# A minibinder's sheet against an anti-sigma factor antagonist

The starting design is a 94-residue minibinder that lays a four-stranded sheet across a largely helical patch of its target, an anti-sigma factor antagonist from Bacteroidales. Every structure and binding outcome here is a computational prediction, and none comes from an assay.

Target sequence: MKVSLTTNDSKTTVRIEGRLDTVAANDLEQALSPVWEQSHPDLYLDCRDMEYISSSGLRVFLKLKKYVLAQNGRLEVSELQPMVKGVFEMTGFDKLLLS

Starting binder: NSEFEKYGIAFLDEGGGKPALWITRPNLSDEVVKKLKELVKKEVGKAFVKAEADSIIHEGKLVRILFFDLSKPLPESEKEKIMKKVLDLIKENN

Predicted structure:
Amino acid sequence: MKVSLTTNDSKTTVRIEGRLDTVAANDLEQALSPVWEQSHPDLYLDCRDMEYISSSGLRVFLKLKKYVLAQNGRLEVSELQPMVKGVFEMTGFDKLLLS
Amino acid sequence: NSEFEKYGIAFLDEGGGKPALWITRPNLSDEVVKKLKELVKKEVGKAFVKAEADSIIHEGKLVRILFFDLSKPLPESEKEKIMKKVLDLIKENN
């Protein structure tokens, strides 16, 4: 799994590639540390090349959504590959995180 | 099974993460959350690692998210049995 953050002006793009398994979820949460310092975060999660998401990965997404809401920010997520989209739908996270 | 999905009940991580059971539902009381934790711990047995609960406000409702970490995957028949018991408990208390 690879994660990269690119901030341009006030918008942060988080690009996630490969398999977001339990170990990778920890790496993702650590990579997001600059986001936890932002007021009114404006985030785009580019997950088009994310091939798998674990329960631990979903928890990081939930934590991120809660933070963005608490800071009156914005969170957008790219299109998801079908298997990953299926996981969001099975858990009801599609309605919570992507709307 | 579409009914489990409608109620936000899913087993995850068959492919490389830790196995887990997720429950995502609006309007679960603290009493029902406690009952769900007890039910899942009992039914999962030795594979039970921990249960955690979180929540988020969505469209003016408190949505509860329960996470149950397992130490190993369960057979499909056991997963379906557990999900059915979870569903029944939710229906009986809502």

At one end of the interface, the binder's first two strands reach target Arg19, Thr22 and Tyr52. In the middle, binder Trp22 lies among target Ser55, Leu58, Arg59, Thr91 and Phe93. At the other end, strands 3 and 4 cover target Leu62, Lys66 and Leu96. Each step makes replacements in the incumbent, the best binder so far.

## The face of the sheet

As far as binding the target goes, the first step, A20N, W22N, V63I and F67E, is predicted to be detrimental. Binder Asn22 hydrogen-bonds to the backbone of target Thr91 but gives up the tryptophan's wider contacts. Binder Glu67 gains a salt bridge to target Arg59 while losing the phenylalanine's packing on target Leu62. The new polar contacts may not repay the lost packing, though no single replacement can be blamed.

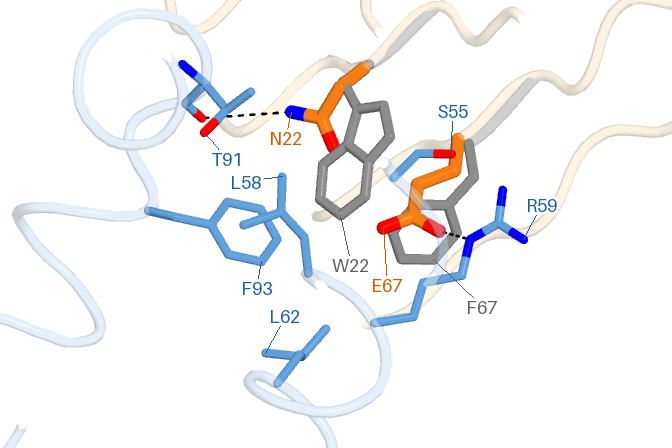
W22N and F67E beside target Arg59, Leu62, Thr91 and Phe93, with old side chains gray, new ones orange and target residues blue. These views use one predicted model apiece and draw its polar contacts as dashes; the discussion ignores those that don't recur across predictions.

As a result of G16H, predicted affinity is neither gained nor lost. The binder's loop glycine only grazed the target, whereas histidine hydrogen-bonds to target Arg19 and rests on target Tyr52. Neighbouring backbone hydrogen bonds to target Arg19 and Thr22 disappear, perhaps cancelling the gain.

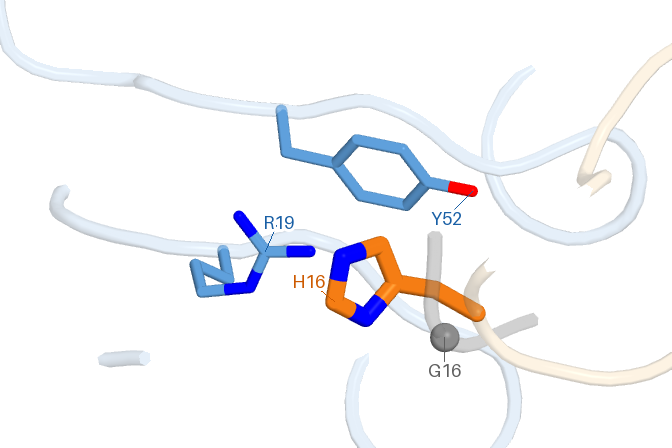
G16H with target Arg19 and Tyr52.

The variant with A10P, L12A, D54Y and I56V seems, in the model, to have far lower affinity than the incumbent. Binder positions 10 and 12 let go of target Met90, Val87 and Thr91. Binder Tyr54 cannot keep the aspartate's salt bridge to target Lys66, and binder Val56 retains only target Leu96 from the isoleucine's contacts. The pose shifts, plausibly because both ends loosen together.

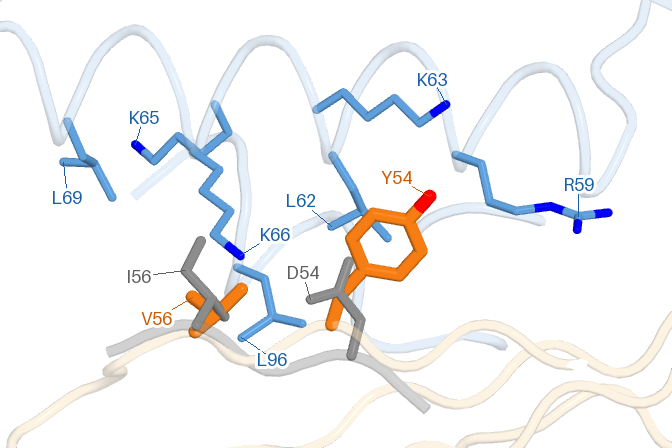
I56V and D54Y near target Leu62, Lys66, Leu69 and Leu96.

Were the binder to take on L12M, E14G, G17A and I65M, the expected result would be a large loss of binding. Binder Met12 actually reaches further than leucine, adding target Ser54 and Leu58. However, binder Ala17 packs on target Tyr52 where glycine made a backbone hydrogen bond, and binder Phe67 leaves target Leu62. The contacts do not readily explain so large a drop.

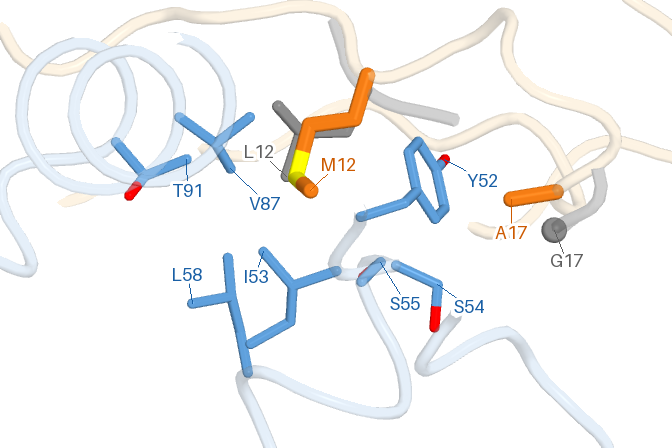
L12M and G17A with target Tyr52, Ser54, Leu58, Val87 and Thr91.

## Strand 3 and its neighbours

For binding, the combination of E14R, D54E, I57F and F67Y is computed to be detrimental. The longer binder Glu54 still pairs with target Lys66, but binder Tyr67 loses target Leu62. The salt bridge from binder Glu52 to target Arg59 also goes, as does the backbone hydrogen bond from binder Ser55 to target Lys66. Even conservative replacements can apparently unsettle their neighbours.

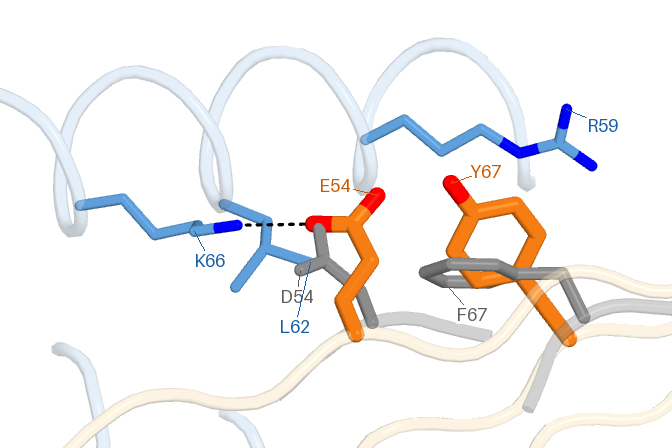
D54E and F67Y facing target Arg59, Leu62 and Lys66.

With G15Y, S55E, I57F and H58D, modelled affinity is lost. Binder Tyr15 drops the glycine's backbone hydrogen bond to target Arg19 and finds little to pack against. Binder Asp58 gives up the histidine's hydrogen bond to the backbone of target Lys95 and its packing on target Leu96. Either loss could contribute.

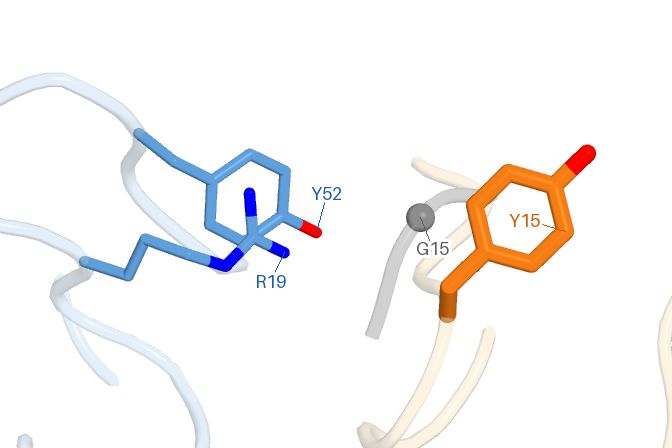
G15Y near target Arg19 and Tyr52.

## Around the target's Ser55

The D13L variant's predicted affinity appears lower than the incumbent's. Binder Asp13 hydrogen-bonded to target Tyr52 and to the backbone of target Ser55, while packing on target Ser54 and Ser55. Leucine keeps only a backbone hydrogen bond to the tyrosine. This polar corner probably suits a side chain that can accept hydrogen bonds.

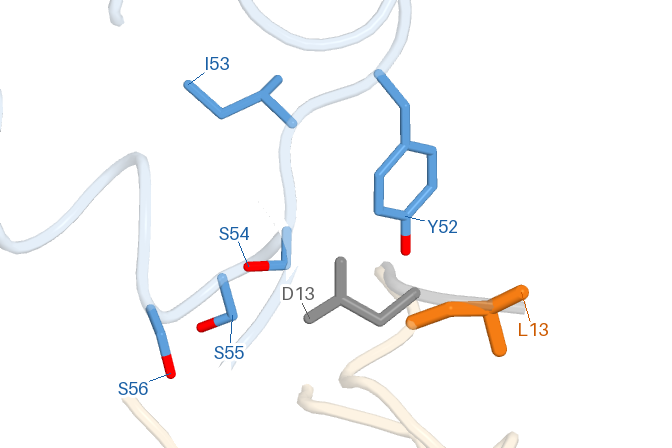
D13L beside target Tyr52, Ser54 and Ser55.

Were the binder to adopt L12T, the model would expect essentially no change in binding. Threonine surrenders the leucine's packing on target Val87 and Thr91 but hydrogen-bonds to target Ser55, and binder Ala10 picks up target Thr91. These gains may offset the losses, which include the salt bridge from binder Glu52 to target Arg59.

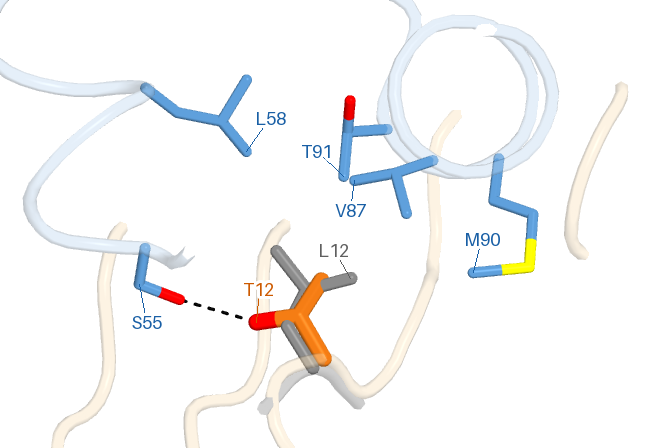
L12T among target Ser55, Val87, Met90 and Thr91.

Where binding is concerned, A10S, S55Q, F67Q and D69W are together predicted to be strongly detrimental. Binder Gln67 hydrogen-bonds to target Arg59 but leaves target Leu62, and binder Trp69 exchanges the aspartate's salt bridge to that arginine for packing on target Ser55. Binder Gln55 loses the backbone hydrogen bond to target Lys66. A new hydrogen bond from binder Ser10 to the backbone of target Met90 seems insufficient compensation.

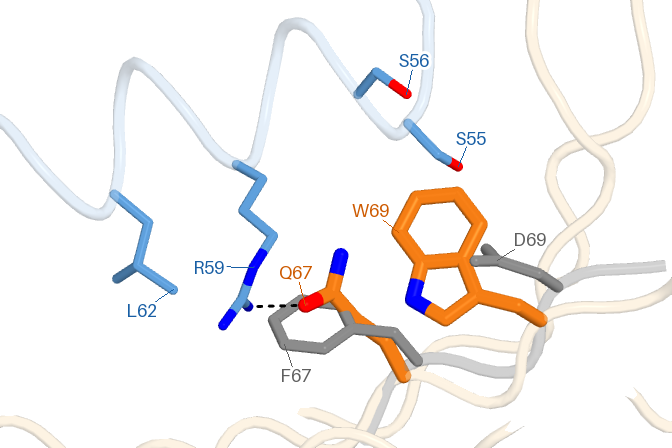
F67Q and D69W with target Ser55, Arg59 and Leu62.

## The middle strands and the first turn

As a result of W22Q, predicted affinity is gained, and this variant becomes the incumbent. Glutamine keeps the tryptophan's packing on target Thr91 and Phe93 while releasing target Ser55, Leu58 and Arg59. Binder Phe67 now reaches target Phe93, and binder Lys50 no longer sits close to the like-charged target Arg59. A slimmer side chain may let the sheet settle better. The shorter asparagine tried earlier did not reach target Phe93, but it came with other replacements, including one that removed binder Phe67.

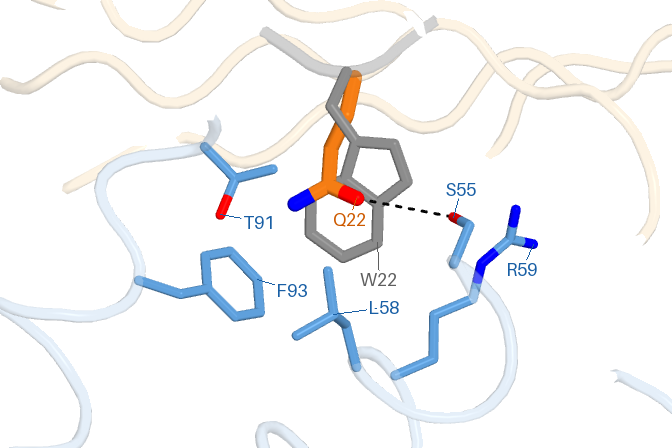
W22Q among target Ser55, Leu58, Arg59, Thr91 and Phe93.

Seemingly, the G15E variant's computed affinity is about the same as the new incumbent's. The glutamate only brushes target Arg19 and Tyr52, and the glycine's backbone hydrogen bond to that arginine disappears. Binder Glu14 gains packing on target Tyr52 and Ser54, which may balance the loss.

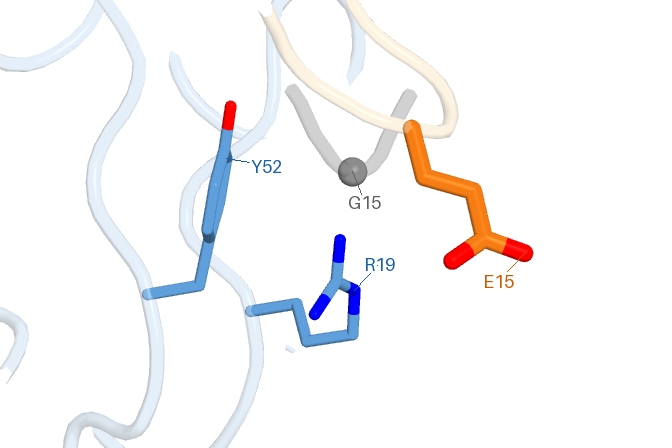
G15E near target Arg19 and Tyr52.

Were the binder to take on T24V, a loss of binding would be expected. Valine resembles threonine in shape but lacks its hydroxyl, so the hydrogen bond to the backbone of target Thr91 goes, with little packing in return. Binder Gln22 bonds to that backbone instead, but binder Phe67 slips off target Leu62. The hydroxyl probably helps position the sheet.

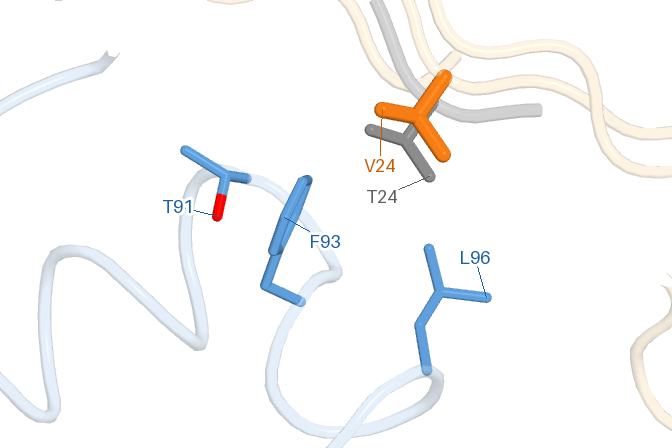
T24V beside target Thr91, Phe93 and Leu96.

As for F67L, its predicted effect on binding is detrimental. Binder Phe67 spans target Arg59, Leu62 and Phe93, whereas leucine holds only the arginine. Every replacement tried here has lost target Leu62, and this lone change suggests that being hydrophobic is not enough without the ring's reach.

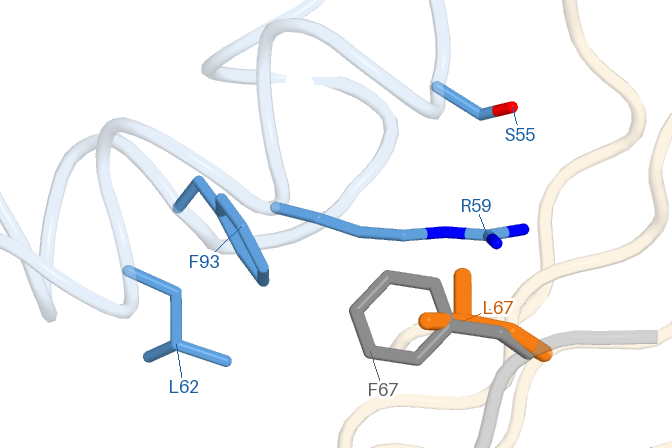
F67L with target Arg59, Leu62 and Phe93.

## Strand 3 against the target's helix

With A20G, E52D, D54S and I56V, a great deal of modelled affinity is lost. The binder adopts a different pose, in which its Asp52 and Ser54 lie by target Thr22 and Ser55, and its Val56 by target Thr91 and Phe93. The original side chains' salt bridges to target Arg59 and Lys66 are gone. Shortening several contacts at once may leave too little to hold the strand in place.

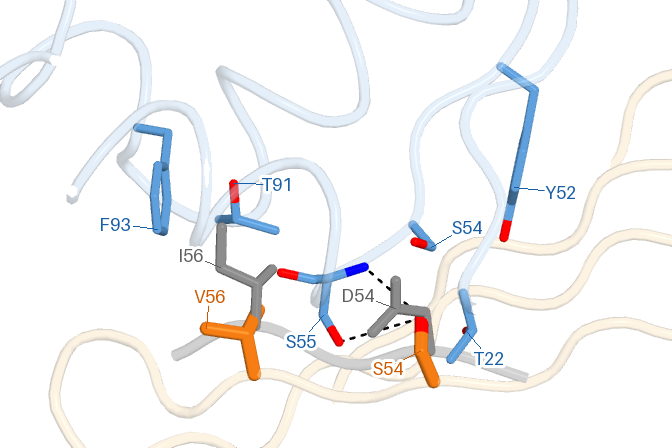
I56V and D54S, with the old binder laid onto the new pose, near target Ser55, Thr91 and Phe93.

The D54I variant's predicted affinity is far lower than the incumbent's. Isoleucine still packs on target Leu62 and adds target Arg59 and Lys63, but it cannot form the aspartate's salt bridge to target Lys66. Binder Ile56 loses that lysine too. The charge pair likely anchors this edge, although the earlier variant with D54E shows that keeping it is no guarantee.

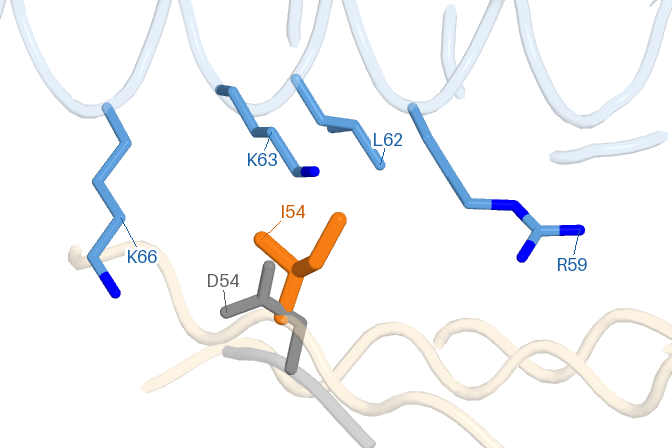
D54I facing target Arg59, Leu62, Lys63 and Lys66.

## The rim and beyond

Were the binder to take on S2N, G15E, P19S and I57E, the predicted result would be improved binding, so all four pass into the incumbent. Binder Glu15 trades the glycine's backbone bond to target Arg19 for a salt bridge and engages target Tyr52, despite lying near the like-charged target Asp21. Binder Glu14 hydrogen-bonds to the backbone of target Ser55. Binder positions 2 and 19 remain off the target, and 57 still only grazes target Leu69. Since G15E alone was neutral, the credit belongs to the combination, perhaps through a reshaped turn.

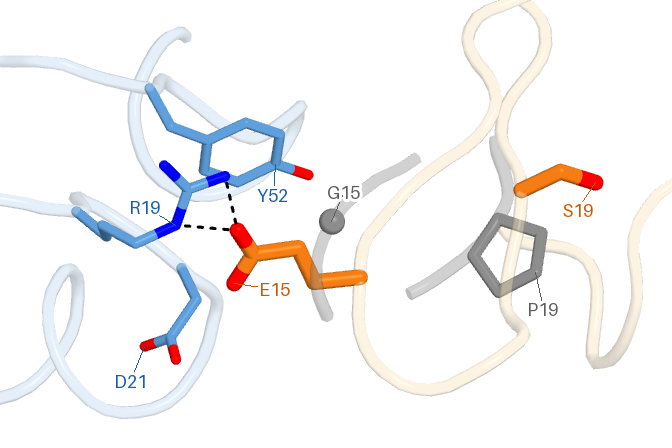
G15E and P19S with target Arg19, Asp21 and Tyr52.

As far as binding goes, V40I is computed to be neutral, and the incumbent stays. Neither side chain, in the binder's second helix, makes lasting contact with the target, so the extra carbon presumably has nothing to add.

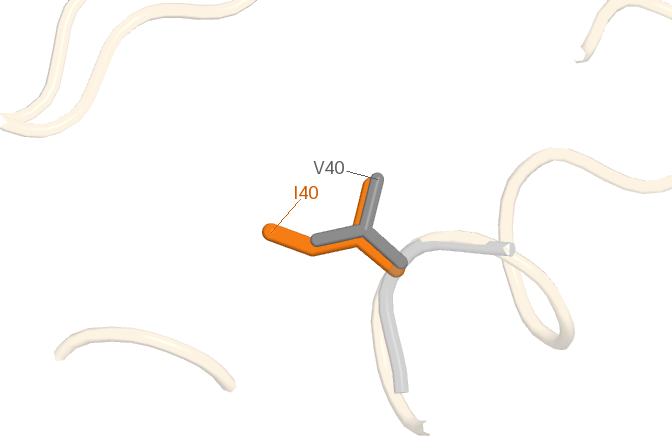
V40I, with no target residue close enough to be drawn.

## The interface as a whole

The best design carries S2N, G15E, P19S, W22Q and I57E. It is predicted to bind far better than the start, with a confidently modelled interface.

Final binder: NNEFEKYGIAFLDEEGGKSALQITRPNLSDEVVKKLKELVKKEVGKAFVKAEADSIEHEGKLVRILFFDLSKPLPESEKEKIMKKVLDLIKENN

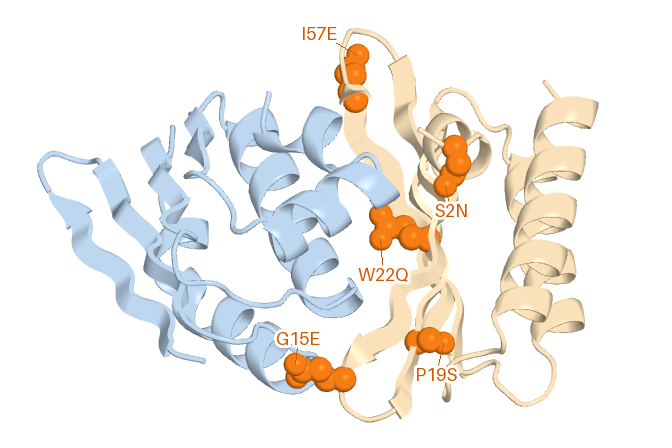
The final complex, with the target pale blue, the binder pale orange and side chains that differ from the start as orange spheres.

The predictions favor hydrophobic cover for target Leu62, Phe93 and Leu96, supplied by binder Ile56, Val63, Ile65 and especially the ring of Phe67. Beside these, binder position 22 does better with glutamine than tryptophan, and position 24 appears to need a hydroxyl for the backbone of target Thr91.

They also favor acidic partners for the target's positive charges: above all binder Asp54 for target Lys66, with binder Glu52 and Asp69 for target Arg59, though the latter two were never replaced alone. At the binder's first turn, Glu15 pairs with target Arg19 in the company of the other accepted replacements, and position 12 tolerates leucine or threonine. What the predictions discourage is hydrophobic side chains at binder positions 13, 24 and 54, giving up phenylalanine at 67, and trimming several of strand 3's contacts at once.